# A helical minibinder against a nucleoside 2-deoxyribosyltransferase

The target was a nucleoside 2-deoxyribosyltransferase from the Microgenomates group. Its site was a largely helical surface, with nonpolar side chains lying beside a strip of charged ones.

Target sequence: MNREKEVSCVISGSFGKFKPEIDRAIDNFRDLGVTVLAPGKGWLYIPPQRQYSRSAFFRPLHSEVGRTIKQIEDEFLDAIRNSDFLYVVNPDGFIGQTVGMEIGFAVACDKPVYSQKQIPVGLEFDPVWAEIVTSIKPLAPEEIVRQIAERKLSKL

Starting binder, 88 residues: DDEDDVAELEALLAALDDAEDAGAAANFSPEIRYVLRVVLQFIRNFLKWWRNRDDDDDDDDERRRRQRRAHKLIRLAREILRQERRRQ

Predicted complex (target, then binder):
Amino acid sequence: MNREKEVSCVISGSFGKFKPEIDRAIDNFRDLGVTVLAPGKGWLYIPPQRQYSRSAFFRPLHSEVGRTIKQIEDEFLDAIRNSDFLYVVNPDGFIGQTVGMEIGFAVACDKPVYSQKQIPVGLEFDPVWAEIVTSIKPLAPEEIVRQIAERKLSKL
Amino acid sequence: DDEDDVAELEALLAALDDAEDAGAAANFSPEIRYVLRVVLQFIRNFLKWWRNRDDDDDDDDERRRRQRRAHKLIRLAREILRQERRRQ
Repeated sequence: MNREKEVSCVISGSFGKFKPEIDRAIDNFRDLGVTVLAPGKGWLYIPPQRQYSRSAFFRPLHSEVGRTIKQIEDEFLDAIRNSDFLYVVNPDGFIGQTVGMEIGFAVACDKPVYSQKQIPVGLEFDPVWAEIVTSIKPLAPEEIVRQIAERKLSKL
Repeated sequence: DDEDDVAELEALLAALDDAEDAGAAANFSPEIRYVLRVVLQFIRNFLKWWRNRDDDDDDDDERRRRQRRAHKLIRLAREILRQERRRQ
């Protein structure tokens, strides 16, 4: 019963660059009672050529072993579709094109998107992308959870 | 396979162009309309890049990055088209 009202999220960001910040974000949302659908804590970005032979492959997520890049990305995007919101970990403010595509997917799925820091928009950038990015507000995790809980109640 | 992904992106581009031209985009929410325009730009840029790529410079990391990008574009395009069908 109450699990149908439980808040869930996906956390996006540069897993190779900001793994400690992503792990901290996972812990923060879990401490607030949010289910993090992706990534799991301890999830490593492992370049495909290194998946077979190193101790760094002692990962808790069995589903990533032997999976194609397409299967891994399908699971991540499906997690966004099934979540209540997307949270972007961007300690330096910037995002790459792949995170931008994940933001676009969340927007297409009618999912709120929040970020750790304001995503900068240059005057030379595409006006359409600029409008999407400026709609993403940096909020503290506690305030995000409050807003999402209110959003879920208003749908009842 | 790269060629399969490119063929799918070409088909999705045609479908998205048709949806925009038929006025279906006029019934999208503002957020979906913005995403549609972004997706069209991303696909066109990817296909332009693909057409001009150097096959002799094909290493495993570059191929995998290319595959990840193509797959995300395919899924994003499919989601936009799914949203359009829901509004009918």

The binder met the site with helices 2 and 3. Each variant was made from, and compared with, the best design so far, the incumbent. All structures and changes in binding described here were predicted, and none was measured.

## The rim of the interface

Asp61Glu and Arg64Tyr, both in binder helix 3, together ranked higher than the start. Asp61 had lacked a steady partner, whereas the longer Glu61 hydrogen-bonded to Ser55 in a target loop. Tyr64 lay against target Ile69, as the arginine had. The new bonding plausibly helped, though neither substitution was tested alone. This variant became the incumbent.

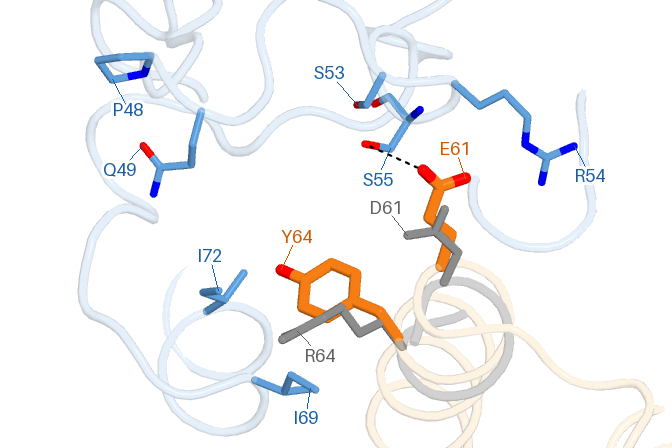
Asp61Glu and Arg64Tyr near target Ser55 and Ile69, with old side chains gray, new ones orange and target residues blue. Only one of the repeated predictions is pictured each time, with dashes for its possible hydrogen bonds; the text counts only contacts that most of the models share.

With Tyr34Phe in helix 2 and Arg69His in helix 3, the modelled interface deteriorated sharply. The binder shifted: Phe34 gave up the tyrosine's packing on target Val128, Glu131 and Ile132, while His69 kept touching target Met101 and hydrogen-bonded to Asp74 and Glu102. The missing hydroxyl may have mattered, but the two effects could not be separated.

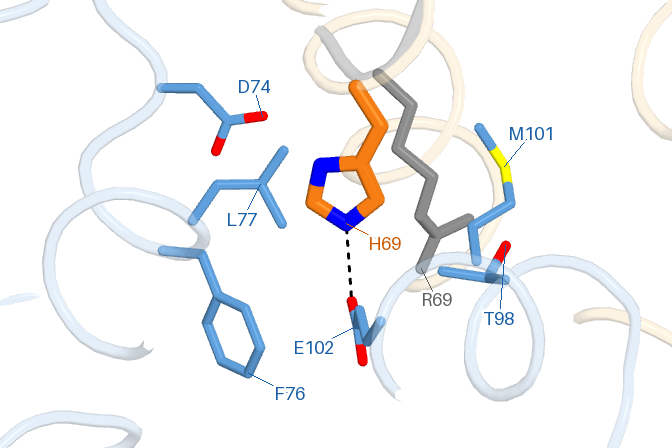
Arg69His with target Asp74, Met101 and Glu102, the old binder laid onto the new pose.

## Around target Met101 and the charged strip

The variant carrying Phe42Tyr, Arg65Ala, His71Tyr and Leu73Tyr ranked far lower. Tyr71 and Tyr73 hydrogen-bonded to target Asp74 and Gln97, respectively. However, position 42 in helix 2 left target Gln97 and Met101 for Asp126, and Ala65 lost the arginine's contact with target Phe58. The new bonds apparently did not repay the lost packing.

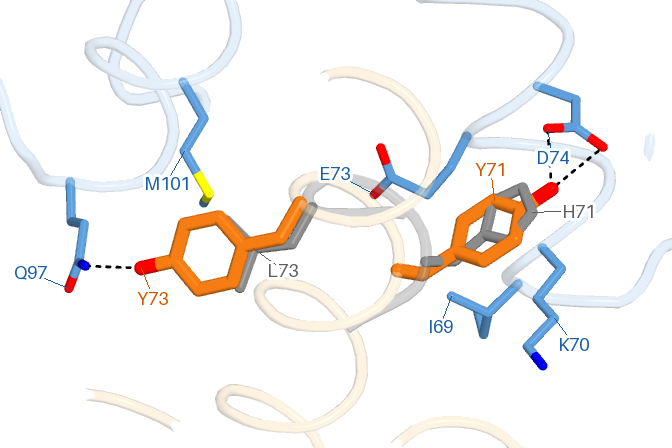
His71Tyr and Leu73Tyr with target Lys70, Asp74, Gln97 and Met101.

Glu31Lys, Val35Met, Phe42Ala and Arg75Lys came out far behind in the prediction. The binder could not be placed reliably, so only the former contacts offered clues. Val35 and Phe42 had covered nonpolar target surface, and Arg75 had formed salt bridges with target Asp74 and Asp78, which lysine might not reproduce despite its charge.

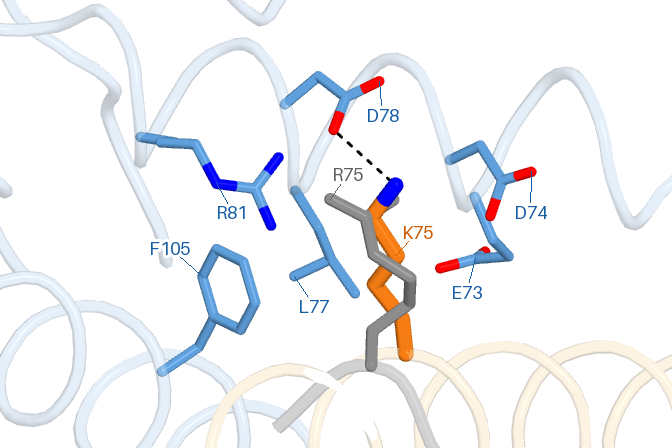
Arg75Lys with target Asp74, Leu77, Asp78 and Arg81.

Pairing Phe42Leu with Glu79Phe was predicted to be strongly deleterious, and the binder's position was again uncertain. Glu79, in helix 3, had paired with target Arg81 while resting on Phe105, Ala108 and Cys109. Phenylalanine could not supply that charge, although losing the ring at position 42 might also have been responsible.

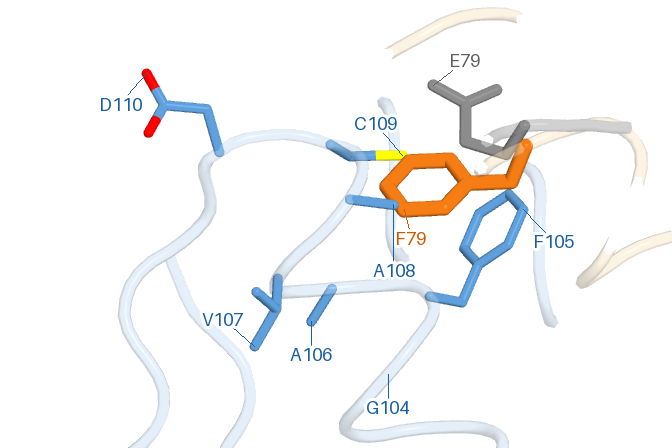
Glu79Phe by target Phe105, Ala108 and Cys109, the variant laid onto the earlier design's pose.

Arg37Lys, Arg69His, His71Trp and Lys72Ile came out ahead in the prediction, and all were carried forward. Ile72 surrendered the lysine's salt bridges to target Glu73 and Glu102 but stayed against Leu77 and Met101, nonpolar neighbours suited to it. His69 hydrogen-bonded to target Thr98, Trp71 lay on target Ile69 and Lys70, and Lys37 lost contact with target Val128. This variant could not show which substitution drove the gain.

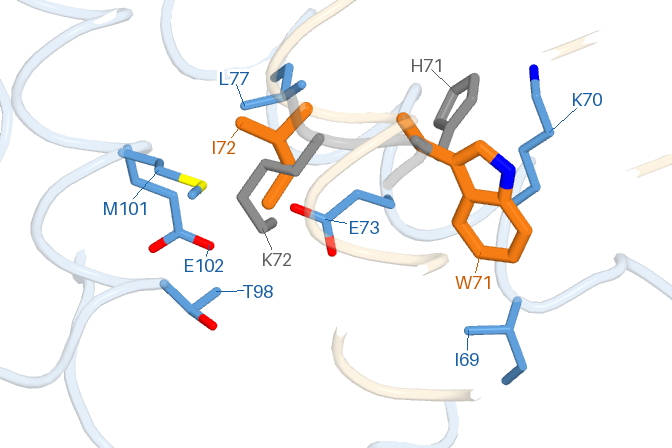
Lys72Ile and His71Trp with target Ile69, Lys70, Leu77 and Met101.

Glu31Met, Tyr34Asn, Ile72Tyr and Gln83Tyr together ranked much lower than the new incumbent. Tyr72 added hydrogen bonds to target Glu73 and Glu102, and Met31 settled on target Val107 and Ile132. Against this, Asn34 bonded to target Glu131 but offered no ring for packing, and Tyr83 lost the glutamine's bond to the backbone of target Ala108. Those losses may have outweighed the gains.

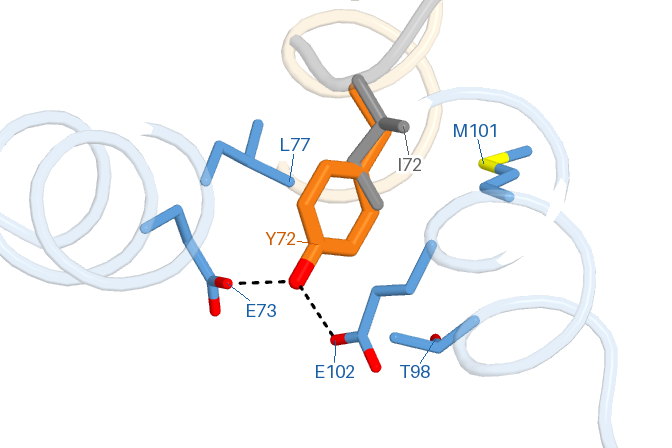
Ile72Tyr with target Glu73, Leu77, Met101 and Glu102.

## Helix 2 and the surface by target Gly104

Val35Tyr alone was predicted to be deleterious. The valine had fitted against target Gly104, Val107 and Ile132, of which the tyrosine reached only Ile132, and binder Val38 came away from target Trp129. The ring was probably too bulky for so close an approach.

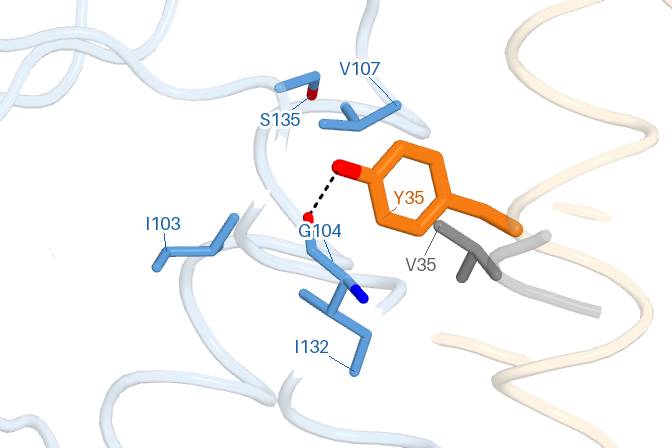
Val35Tyr with target Gly104, Val107 and Ile132.

When Val35Phe was combined with Leu73Phe, the modelled interface deteriorated greatly. Phe35 touched more of the target than valine had, adding Met101 and Trp129, while Phe73 simply remained on target Met101. Yet binder Tyr34 lost target Glu131 and Ile132, and binder Val38 lost Trp129. A ring at position 35 again seemed to displace its neighbours, though Phe73 may have shared the blame.

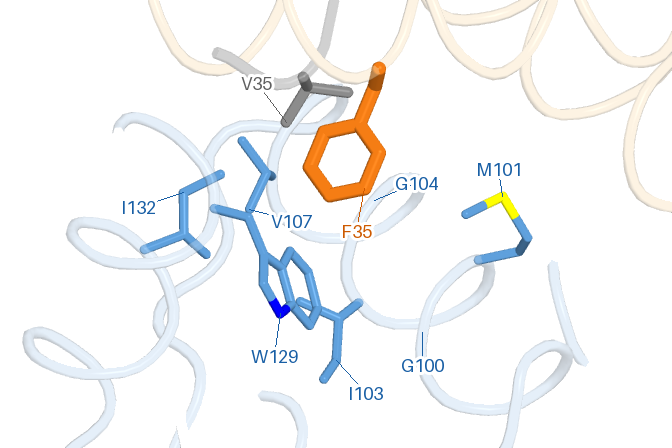
Val35Phe with target Met101, Gly104, Val107, Trp129 and Ile132.

## The binder loop and the length of helix 3

Asp59Gln, in a binder loop, was predicted to be essentially neutral and was not kept. Neither side chain held a steady contact with the target, which probably explained the indifference.

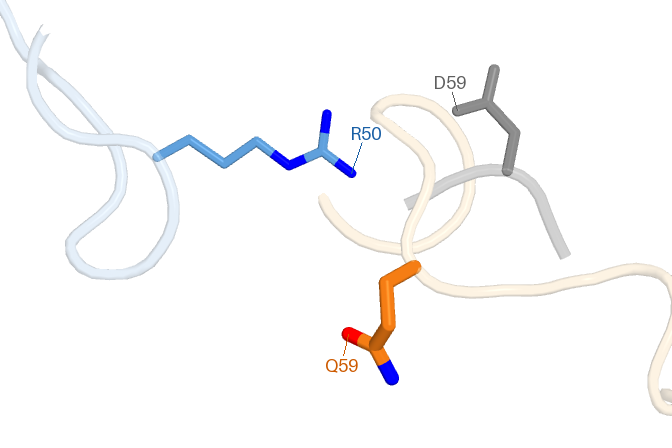
Asp59Gln and target Arg50, the old binder laid onto the new pose.

His69Arg, a return to the starting residue, ranked lower. Arginine rested on target Gln97 and Met101 but lacked the histidine's hydrogen bond to Thr98. This single substitution showed that the prediction preferred histidine here, perhaps for that bond. It also suggested that the earlier result with Tyr34Phe and Arg69His arose from Phe34 or from the different surrounding residues.

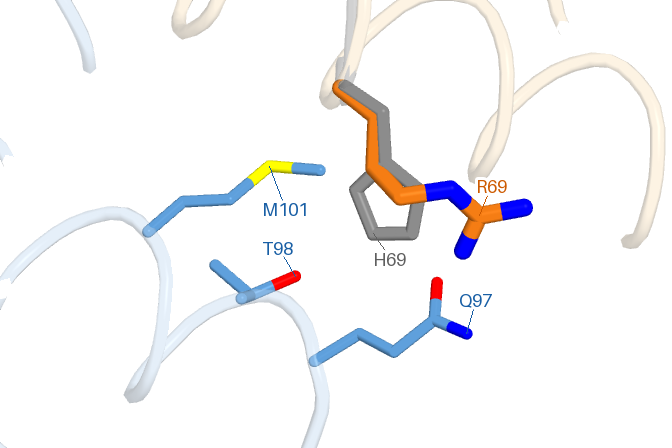
His69Arg with target Gln97, Thr98 and Met101.

A variant with Phe42Gln, Arg75Ala, Glu79Tyr and Ile80Lys fell far behind in the prediction. No dependable binding geometry emerged. It removed the ring over target Met101 along with the charges paired with target Asp74, Asp78 and Arg81, and any of these losses could have contributed.

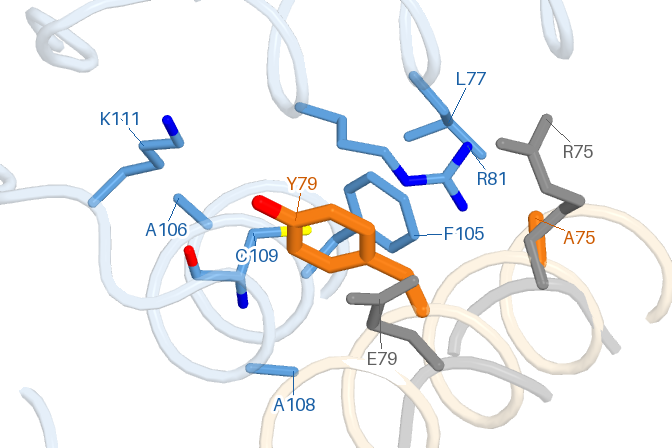
Arg75Ala and Glu79Tyr by target Leu77, Arg81 and Phe105, the variant laid onto the earlier design's pose.

Glu31Gln, Tyr64Asn, Arg68His and Ile72Phe were jointly predicted to be highly deleterious. The binder's placement was too doubtful to yield new contacts. In the incumbent, Tyr64 had covered target Phe57 and Ile69, Arg68 had paired with target Glu73, and Ile72 had nestled against target Leu77 and Met101. The cause remained unresolved.

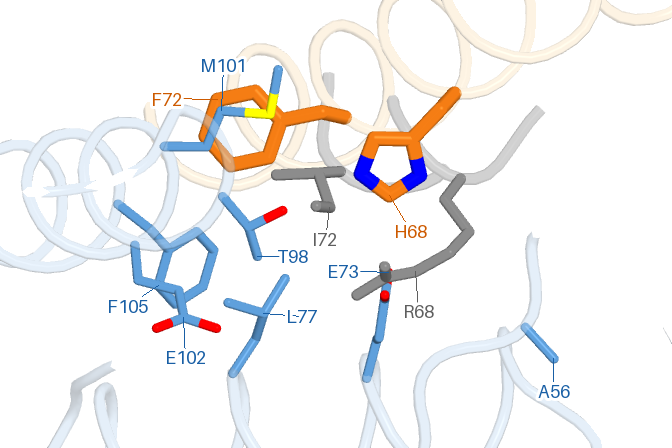
Ile72Phe and Arg68His with target Glu73, Leu77, Met101 and Glu102.

After Tyr64Ile, Ile72Leu, Arg75Leu and Leu76Val, the modelled interface deteriorated severely. Leu72 largely preserved the isoleucine's contacts, but Leu75, while still touching target Leu77, could not form salt bridges with Asp74 and Asp78. Ile64 left target Phe57 and Ile69, and the shorter Val76 kept target Phe105 but no longer reached Gly104. Lost charge pairing and thinner packing were both plausible causes.

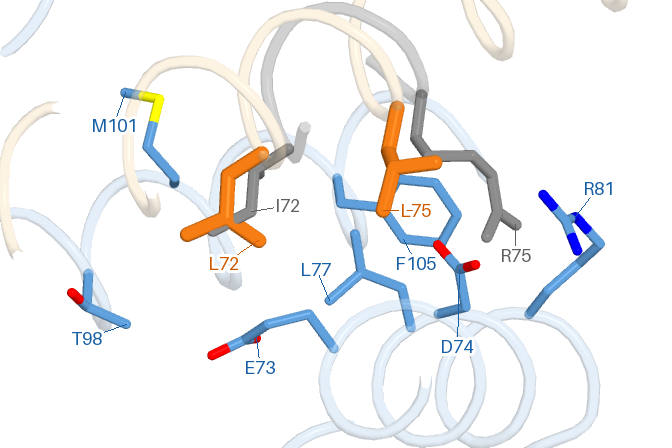
Arg75Leu and Ile72Leu with target Glu73, Asp74, Leu77 and Met101.

Phe42Val with His69Met came out behind in the prediction. Val42 only grazed target Met101, where the ring had packed, and Met69 retained that methionine but lost the bond to target Thr98. Both losses echoed earlier variants at these positions.

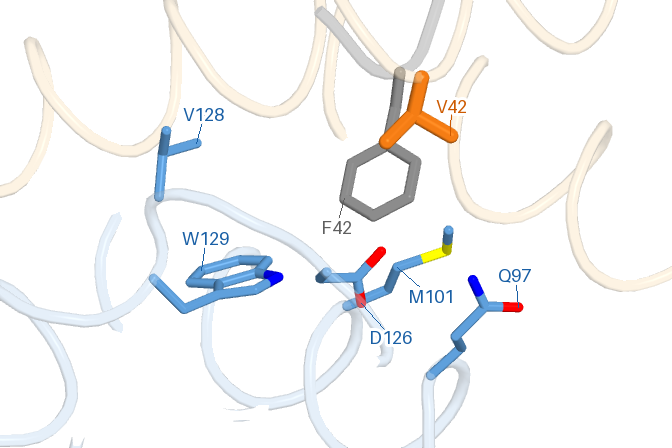
Phe42Val with target Met101 and Asp126.

Leu76Phe, made alone, was predicted to be beneficial. The ring kept the leucine's contacts with target Gly104 and Phe105 and extended to Ala108. Binder Phe42 also gained target Gly100, while binder Val35 traded target Gly104 for Ala108. The broader side chain probably covered this nonpolar surface more fully, and it was retained.

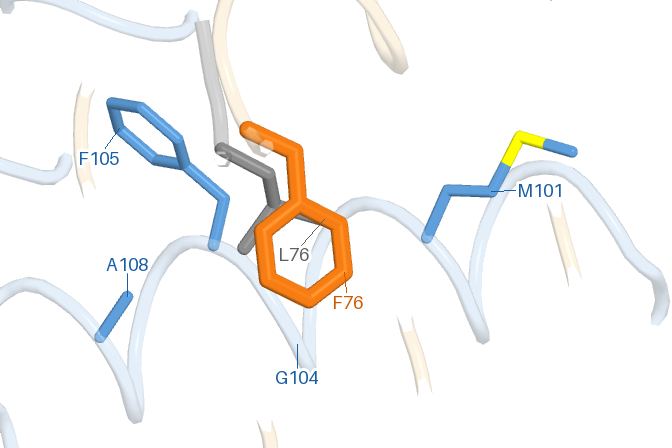
Leu76Phe with target Gly104, Phe105 and Ala108.

## What the target wants from a binder

The overall best design carried Arg37Lys, Asp61Glu, Arg64Tyr, Arg69His, His71Trp, Lys72Ile and Leu76Phe. It ranked far higher than the start, and its interface was predicted with confidence.

Final sequence: DDEDDVAELEALLAALDDAEDAGAAANFSPEIRYVLKVVLQFIRNFLKWWRNRDDDDDDDEERYRRQRHAWILIRFAREILRQERRRQ

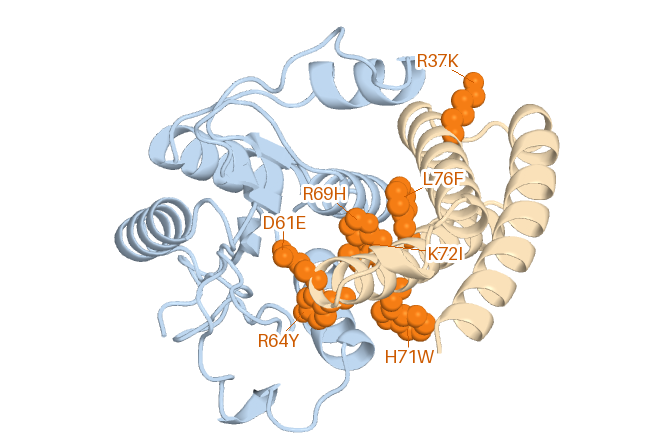
The final complex, with the target pale blue, the binder pale orange and side chains that differ from the start as orange spheres.

The predictions favored nonpolar cover for the target surface from Met101 to Ala108 and around Ile132, with side chains sized to each spot. Single substitutions supported phenylalanine over leucine at binder position 76, compact valine over tyrosine at 35, and histidine over arginine at 69, beside target Thr98. Evidence from combined substitutions was less direct, but pointed to the rings of binder Tyr34 and Phe42 and to the branched Ile72 against target Met101.

Along the charged strip, the predictions favored binder Arg75 opposite target Asp74 and Asp78, and binder Glu79 opposite target Arg81, although neither was changed alone. At the rim, binder Tyr64 and Trp71 lay on target Ile69 and Lys70. The changes to avoid, by these predictions, were aromatic bulk at position 35, replacement of Tyr34 or Phe42, and removal of the paired charges, even where the new side chains offered additional contacts.